# Reshaping a helical minibinder against glutamyl-tRNA amidotransferase

The starting design is a 71-residue minibinder that lays its first and third helices against a helical surface of glutamyl-tRNA amidotransferase from Candidatus Spechtbacteria. The target sequence may cover just one domain of the enzyme.

Target: MSAKKQVQQDLVVATKQNDELVRSVLRLLLSEINLKEIELGKKEEGLSEEEIQQVVLREMKKRVEAVEQYTRGGREELAARERDEAEVLKKYAPEQIGDEELISIIDDTIKKVGASNISDIGKVMRGVMAAVGSRADGSRVSAMVRERLSR

Starting binder: DRDVEYIIYRREVEKEALEAIGEASSPEEAAELIREILRRWRDEHPDAPPIREAIEPFIEKVLRALELLGQ

Predicted structure:
């Protein structure tokens, strides 16, 4: 079953259960998916599974950023709602690789490209991102690569 | 706090517009619902700074997508 169909099915369930949080989040997610389909000219074929995962990740990032902004502004009730929304979206996000696996990939990539210092970060990043794709955030990877190259 | 108010309004309008898109039967209906959302929001927040500028890029993106559907 496609991720979009799974979201549609889960929305039906949430509506029957009167789960306002899940219903609201999934309606927003479906609208964003539909807009992306139009933007990419994929109305008939729909988004690929990877494209849907990217929409989910972007929608989660929006909520994480809102949490930070609401927390700085002293609006903890709004931050809590955005946090809860991000948790709902997590079900549809690609599983992220753990630090141990990511470090292994980084170290292997460093060896393969012959990297020895921070000036080599570009080569390392290209290799690591090719291997992990959407399973690790680029900012997370960049921070770890910098740390590993500074040792 | 003023920056936080802008963020709140922007997110609320964006969420309402997305919900309207999911409910609409046609691009024309979606555009009409979005315009009504903006009108209501402005009526309810007459003292708000020019939030149209804060949400205009999102609204332009949505309206452009709806035009593509009409073709």
């Amino acid at each position: 079953m496609s991720a979009k169909k799974q979201v549609q099915q889960d929305l039906v369930v949430a509506t029957k259960q009167n789960d306002e949080l899940v219903r609201s989040v999934l309606r927003l997610l479906l609208s964003e998916i539909n807009l992306k389909e139009i933007e990419l000219g994929k109305k008939e074929e729909g988004l690929s599974e990877e494209e849907i995962q990217q929409v989910v990740l972007r929608e989660m990032k929006k909520r994480v950023e809102a949490v930070e902004q609401y927390t700085r502004g002293g609006r903890e009730e709004l931050a809590a709602r955005e946090r809860d929304e991000a948790e709902v979206l997590k079900k549809y996000a690609p599983e992220q690789i753990g630090d141990e696996e990511l470090i292994s990939i980084i170290d292997d990539t460093i060896k393969k490209v012959g990297a020895s210092n921070i000036s080599d970060i570009g080569k390392v990043m290209r290799g690591v991102m090719a291997a992990v794709g959407s399973r690790a955030d680029g900012s997370r990877v960049s921070a770890m690569v910098r740390e590993r190259l500074s040792r | 706090d003023r920056d936080v108010e802008y963020i709140i309004y922007r997110r609320e309008v964006e969420k309402e517009a997305l919900e309207a898109i999911g409910e609409a039967s046609s691009p024309e209906e979606a555009a009409e619902l979005i315009r009504e959302i903006l009108r209501r929001w402005r009526d309810e927040h007459p003292d708000a700074p020019p939030i149209r500028e804060a949400i205009e890029p999102f609204i332009e993106k949505v309206l452009r997508a709806l035009e593509l559907l009409g073709q």

Along the binder's first helix, Val4, Ile7 and Ile8 gather near target Tyr70, Arg11 and Lys15 pair with target Glu82, and Leu18 rests on target Leu28, Ser31 and Glu32. The third helix reaches target Leu35, Ile38 and Lys43.

All structures and outcomes here come from a structural model: they are plausible predictions, untested by measurement. Each variant is made from, and compared with, the template, meaning the best design so far.

## Arg11→Gln/Lys15→Leu/Glu23→Asp/Leu69→Phe

Arg11 pairs with target Glu82, Lys15 with Glu82 and Glu85, and Glu23 with Arg27, while Leu69 touches target Ile38 and Lys43. What happens when all four change?

Predicted affinity falls sharply, and the model cannot place the binder reliably. Removing two positive charges that face acidic residues is a plausible cause, though no single replacement can be blamed.

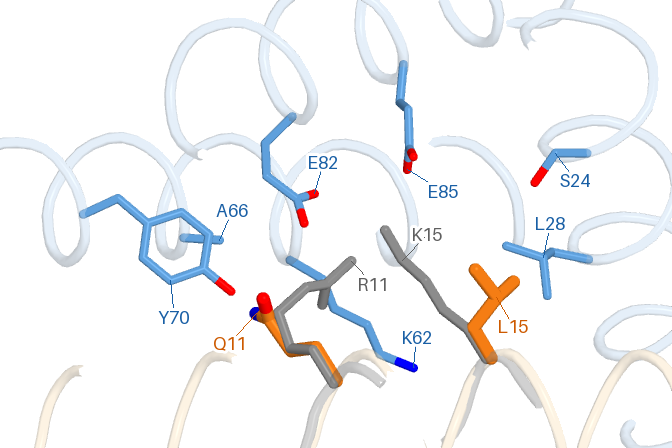
Arg11→Gln/Lys15→Leu, overlaid on the earlier pose near target Leu28, Glu82 and Glu85, with old side chains gray, new ones orange and target residues blue. In every panel, a dashed line is a polar contact in that particular model; the text follows the consensus of the predictions, so the two can differ.

## Leu69→Phe

How does the ring fare alone, in place of the leucine on target Ile38 and Lys43?

It is predicted to be tolerated, and the template stays. Phenylalanine touches the same residues, so its extra bulk apparently adds little.

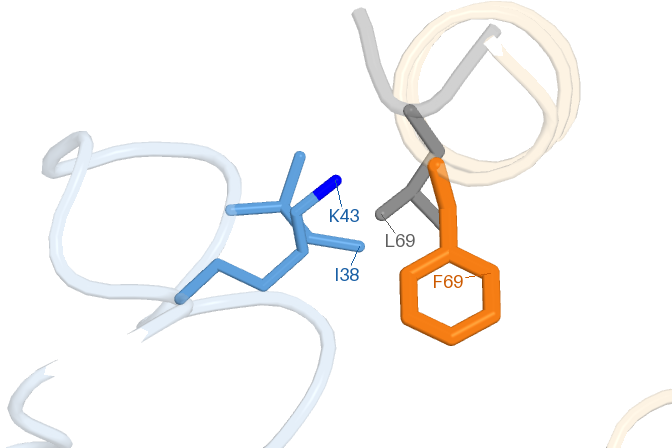
Leu69→Phe beside target Ile38 and Lys43.

## Ile8→Ala/Gly22→Ala

Ile8 lies against target Tyr70 and Leu78, and Gly22 makes a backbone hydrogen bond to target Ser31. What does alanine at both positions do?

The pair is predicted to improve binding and becomes the template. Ala8 keeps Tyr70, Ala22 meets target Arg27, and binder Lys61 gains a salt bridge to target Glu39. Alanine favors helices more than glycine does, and may also fit better at position 8; the contributions cannot be separated.

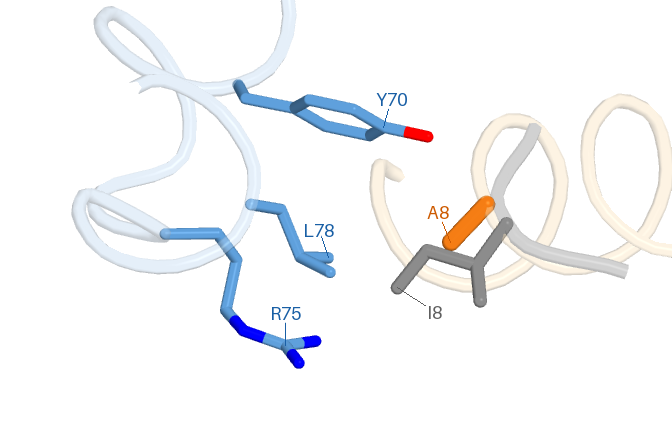
Ile8→Ala near target Tyr70, Arg75 and Leu78.

## Arg11→Ala

Arg11 touches target Ala66 and pairs with Glu82, but also sits near the like-charged Arg63. What does trimming it achieve?

Computed binding goes down steeply, with no dependable pose left. The arginine's salt bridge and packing probably outweigh any repulsion.

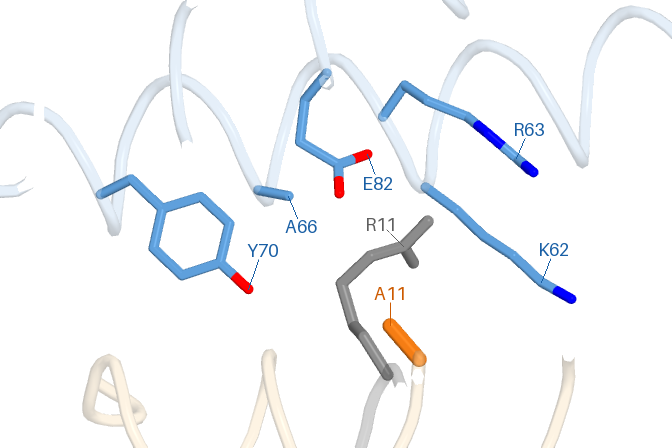
Arg11→Ala amid target Arg63, Ala66 and Glu82.

## Asp1→Ser

Asp1, at the binder's tip, has no steady partner. Does serine make a difference?

Predicted affinity holds level, and the replacement is not kept. Ser1 only grazes target Gly73.

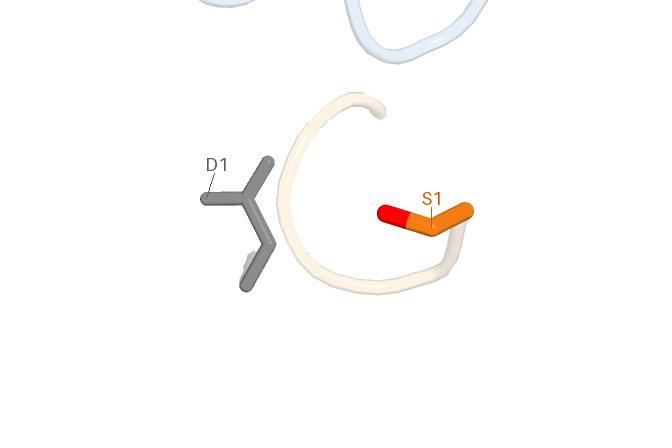
Asp1→Ser, with the old binder overlaid on the new pose and no target residue near enough to draw.

## Ala8→Leu

Ala8 rests on target Tyr70. What about a larger hydrophobic side chain?

Leucine is predicted to impair binding. It merely brushes target Tyr70 and Leu78, and binder Val4 loses target Gly73, suggesting that this shape seats the helix less well.

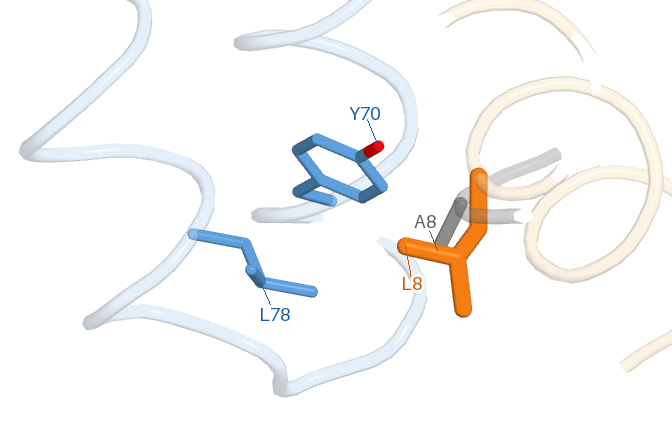
Ala8→Leu beside target Tyr70 and Leu78.

## Ala65→Arg

Ala65 touches target Ile38. How does a long, positive side chain behave here?

Computed binding is about the same, so alanine stays. Arg65 pairs with target Glu39 while binder Lys61 lets go of it, apparently trading one salt bridge for another.

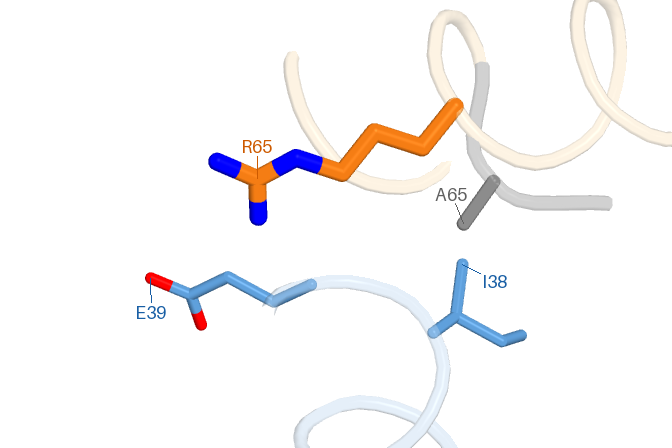
Ala65→Arg near target Ile38 and Glu39.

## Asp1→Glu/Arg11→Lys/Glu23→Gln

Asp1 is free, Arg11 pairs with target Glu82, and Glu23 now skims target Arg27. What follows from three chemically modest replacements?

They are predicted to be severely damaging, leaving the binder's position uncertain. Lysine retains the charge but lacks arginine's reach and flat, hydrogen-bonding head. That may explain the loss, although the other replacements could contribute.

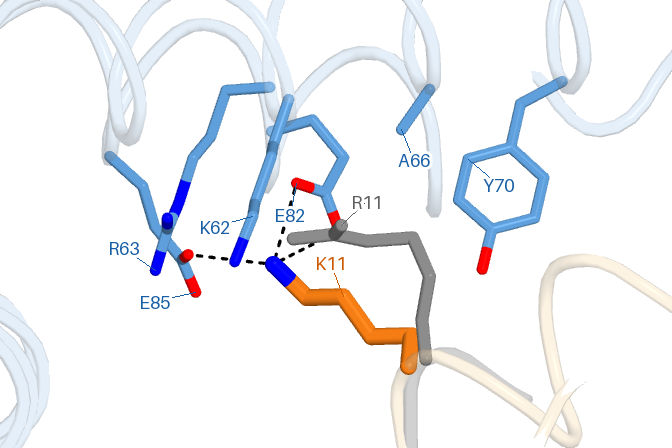
Arg11→Lys near target Arg63, Glu82 and Glu85.

## Leu18→Arg/Glu19→Phe/Val62→Ile/Leu69→Tyr

Leu18 covers target Leu28, Ser31 and Glu32, and Glu19 skims Ser24, Arg27 and Leu28. Val62 meets target Leu35, and Leu69 meets Ile38 and Lys43. How do bulkier residues fare?

Predicted affinity falls. Arg18 pairs with target Glu32 but abandons Leu28 and Ser31 and approaches the positive Lys62, possibly a poor exchange. Phe19 lies on target Arg27, Ile62 keeps Leu35, and Tyr69 swaps Lys43 for Gly41.

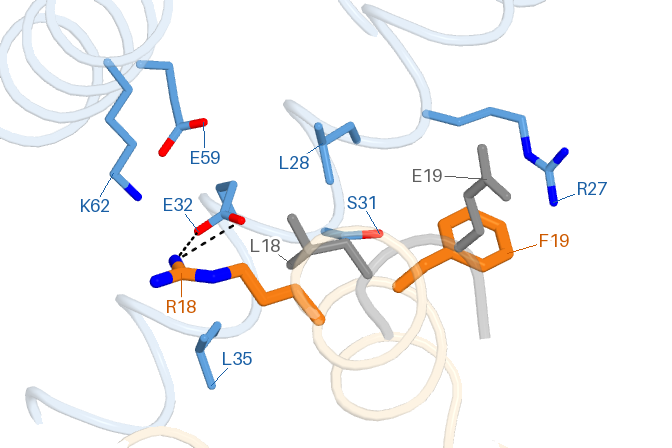
Leu18→Arg/Glu19→Phe near target Arg27, Leu28, Glu32 and Lys62.

## Leu18→Tyr

Can tyrosine stand in for the leucine on target Leu28, Ser31 and Glu32?

Computed binding goes down. Tyr18 keeps those partners, adds target Leu35 and hydrogen-bonds to Glu32, so its own contacts do not explain the decline. Binder Ala65 loses target Ile38, hinting that the ring shifts the third helix.

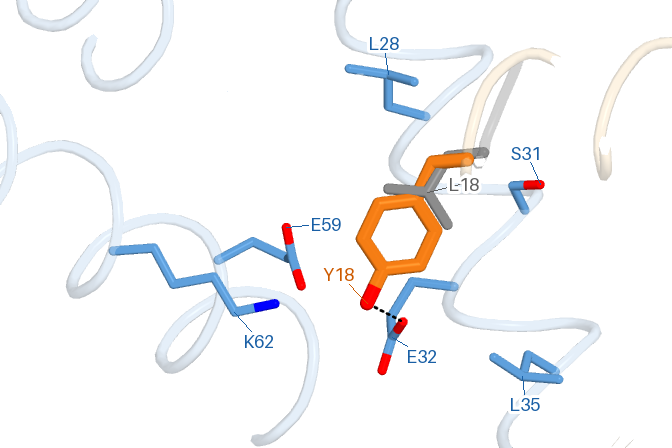
Leu18→Tyr among target Leu28, Ser31, Glu32 and Leu35.

## Ile7→Val/Leu18→Thr/Glu19→Ser/Val62→Leu

Ile7 lies on target Gln69 and Tyr70, Leu18 and Glu19 border target Leu28, and Val62 touches target Leu35. What if the first three shrink and the last grows?

The set is predicted to impair binding. Val7 and Leu62 keep their partners, and Ser19 makes only glancing contact. Thr18 hydrogen-bonds to target Glu32 but loses Leu28, again suggesting that a polar bond cannot substitute for leucine's fit.

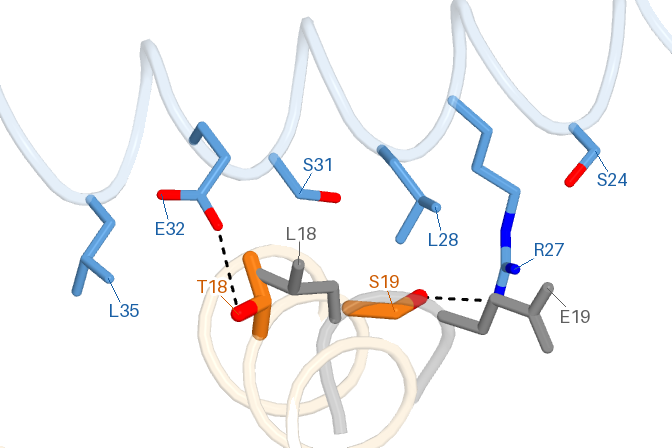
Leu18→Thr/Glu19→Ser near target Leu28, Ser31 and Glu32.

## Arg11→His/Ala22→Gly/Lys61→Ile

Arg11 and Lys61 pair with target Glu82 and Glu39, respectively, and Ala22 touches target Arg27. What comes of replacing all three?

Predicted affinity falls a long way, and no convincing complex emerges. Histidine, shorter and mostly neutral, probably cannot fill arginine's role, though the other replacements also remove interacting side chains.

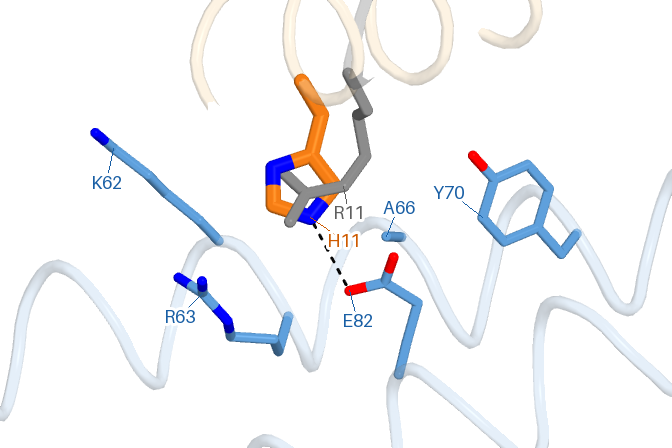
Arg11→His near target Arg63, Tyr70 and Glu82.

## Ile7→Thr/Ala8→Glu/Ala65→Pro/Leu69→Met

Ile7 and Ala8 share target Tyr70, while Ala65 and Leu69 share target Ile38. How does changing both ends play out?

The combination is predicted to be tolerated but is not adopted. All four keep their partners, and Glu8 adds a salt bridge to target Arg75. That gain may offset proline's usual cost in a helix and the loss of binder Lys61's bridge to target Glu39.

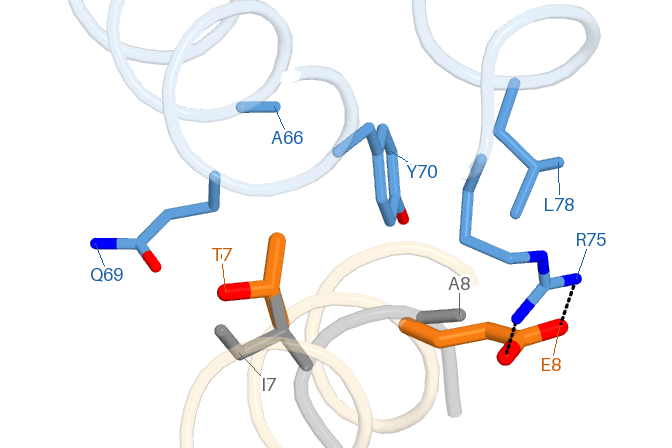
Ile7→Thr/Ala8→Glu near target Gln69, Tyr70 and Arg75.

## Ala65→Leu

What does leucine offer where alanine touches target Ile38?

It is predicted to be advantageous and enters the template. Leu65 spans target Ile38 and Glu39. Unlike arginine, it extends the packing without giving up Ile38, which likely accounts for the gain.

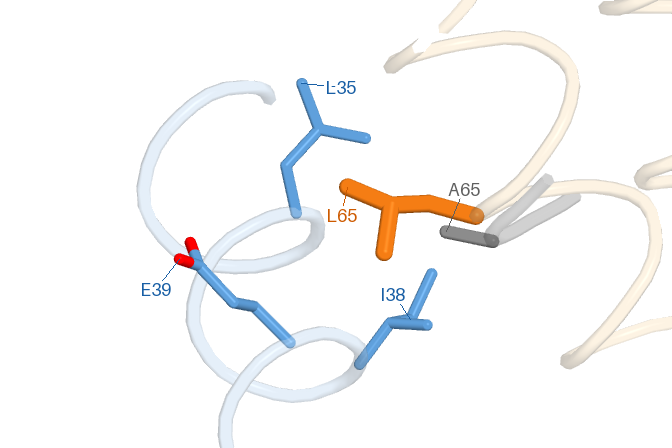
Ala65→Leu beside target Leu35, Ile38 and Glu39.

## Glu23→Asp/Leu33→Met/Leu68→Arg

Glu23 pairs with target Arg27 in this template; Leu33, in the second helix, and Leu68 have no steady target contact. Do these positions matter?

Computed binding goes up, and all three replacements carry forward. Asp23 keeps the salt bridge, Met33 stays off the interface, and Arg68 brushes target Ile38 and Glu39. Arginine may suit that acidic neighbor, but these contacts hardly explain the gain.

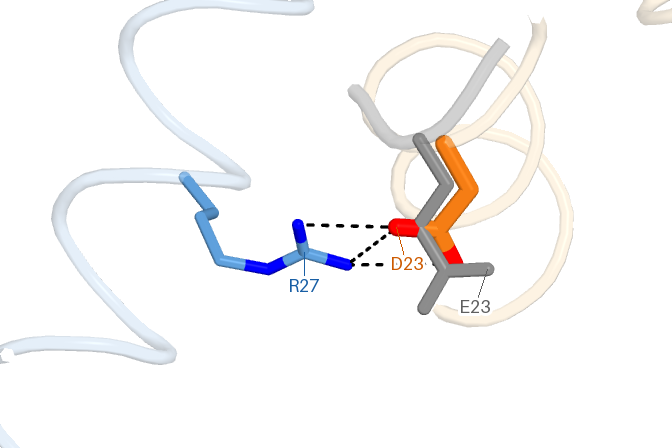
Glu23→Asp facing target Arg27.

## Ala8→Arg/Arg11→Asn/Leu65→Val

Ala8 touches target Tyr70, Arg11 pairs with target Glu82, and Leu65 now covers target Leu35, Ile38 and Glu39. What do these replacements do together?

They are predicted to be damaging, although the binder still finds a pose. Asn11 trades the salt bridge for a hydrogen bond to target Tyr70, Arg8 approaches the like-charged target Arg75, and Val65 retains only Ile38. Each could cost something.

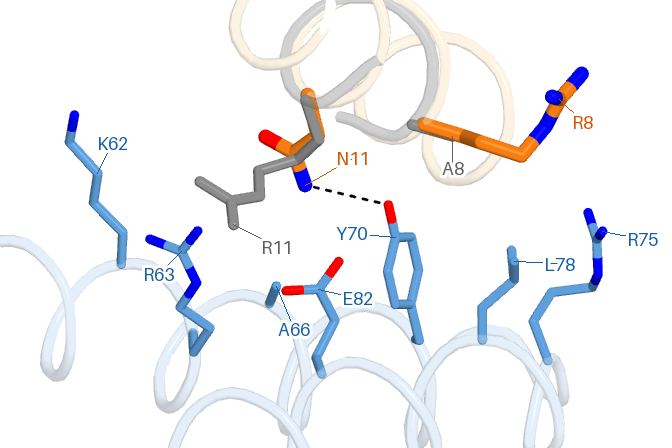
Ala8→Arg/Arg11→Asn near target Tyr70, Arg75 and Glu82.

## Lys15→Arg/Glu19→Asp/Asp23→Pro/Arg68→Glu

Lys15 pairs with target Glu82 and Glu85, and Asp23 with target Arg27. Glu19 skims that arginine, and Arg68 skims target Ile38 and Glu39. How does rearranging these charges turn out?

Predicted affinity drops sharply. Arg15 keeps both bridges but nears target Arg81, Asp19 takes over Arg27, and Glu68 loses contact. Proline may distort the first helix, and Glu68 may be repelled by target Glu39, but neither effect is isolated.

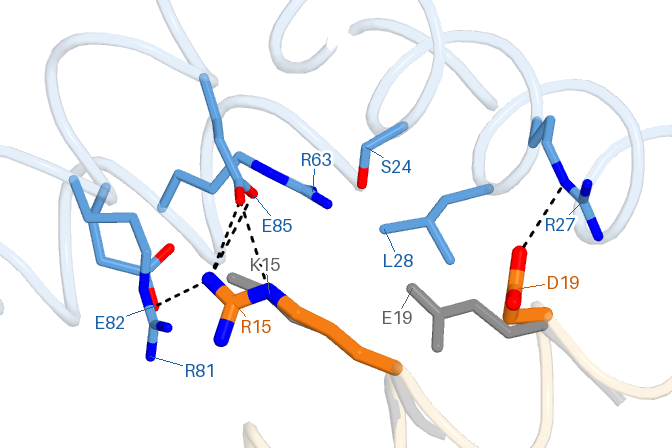
Lys15→Arg/Glu19→Asp near target Arg27, Arg81, Glu82 and Glu85.

## Ile7→Phe

Ile7 rests on target Gln69 and Tyr70. What does an aromatic ring change?

Computed binding barely moves, and the template is retained. Phe7 also reaches target Ala66, apparently too little to matter on its own.

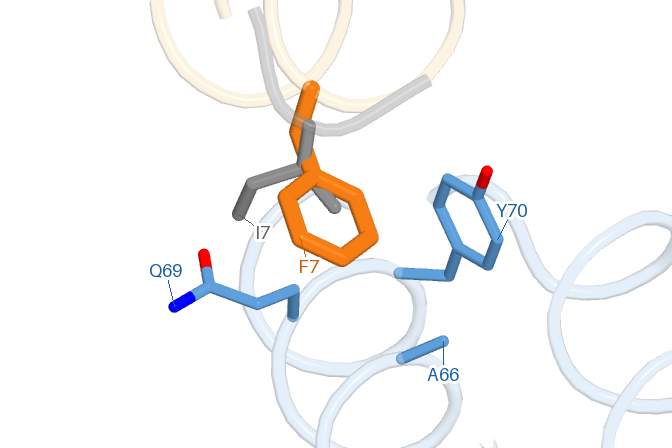
Ile7→Phe against target Ala66, Gln69 and Tyr70.

## Asp1→Ser/Ile7→Phe/Ala48→Asp/Gly70→Ile

Of these four, only Ile7 holds steadily to the target, at Gln69 and Tyr70. What happens when two replacements already seen are joined by changes in a loop and the third helix?

The set is predicted to improve binding and is kept. Phe7 extends to target Glu65 and Ala66, Ser1 grazes Gly73, and binder Arg68 settles onto target Ile38. Asp48 and Ile70 make no steady target contact and may act through the binder's fold. Ser1 and Phe7 were each neutral alone, so the source of the gain is unresolved.

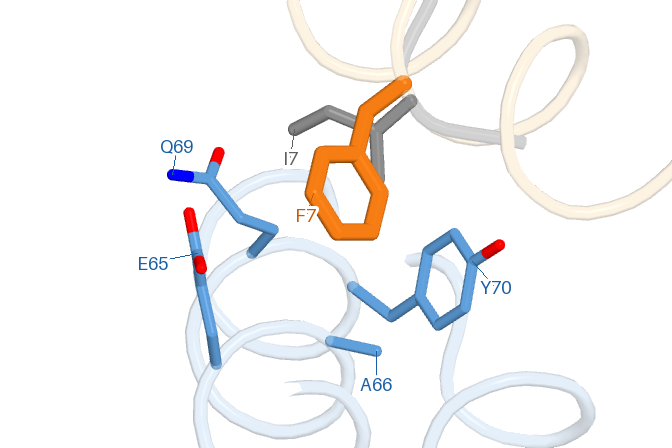
Ile7→Phe against target Glu65, Ala66, Gln69 and Tyr70.

## What this target wants from a binder

This last variant is the best overall, with a confidently modelled interface and predicted binding far above that of the start.

Final binder: SRDVEYFAYRREVEKEALEAIADASSPEEAAEMIREILRRWRDEHPDDPPIREAIEPFIEKVLRLLERLIQ

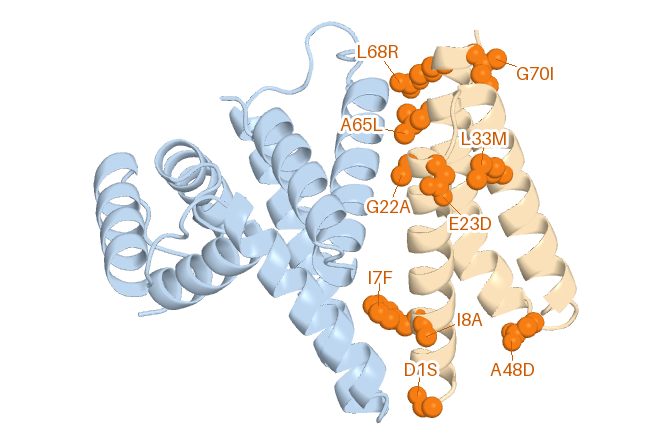
The final complex, with the target pale blue, the binder pale orange and side chains that differ from the start as orange spheres.

On the first helix, the predictions favor arginine at binder position 11, paired with target Glu82. Every variant lacking it fares worse, though only alanine was tried alone. Lys15 accompanies it, bridging target Glu82 and Glu85. Position 18 favors leucine against target Leu28, Ser31 and Glu32, and Asp23 supplies an acid for target Arg27.

Near target Tyr70, position 7 accepts isoleucine or phenylalanine. Position 8 does better with alanine than leucine, while glutamate passes in combination. Alanine at 22 arrives together with Ala8, so they share the credit.

On the third helix, the predictions favor hydrophobic cover for target Leu35 and Ile38 from Val62, Leu69 and especially Leu65. Arg68 completes that edge, hydrogen-bonding to the backbone of target Ile38 and Glu39.

The modelled results argue against replacing Arg11, putting aromatic or polar residues at 18, or placing leucine at 8. They also caution against assuming that an added salt bridge or hydrogen bond pays for disturbed packing.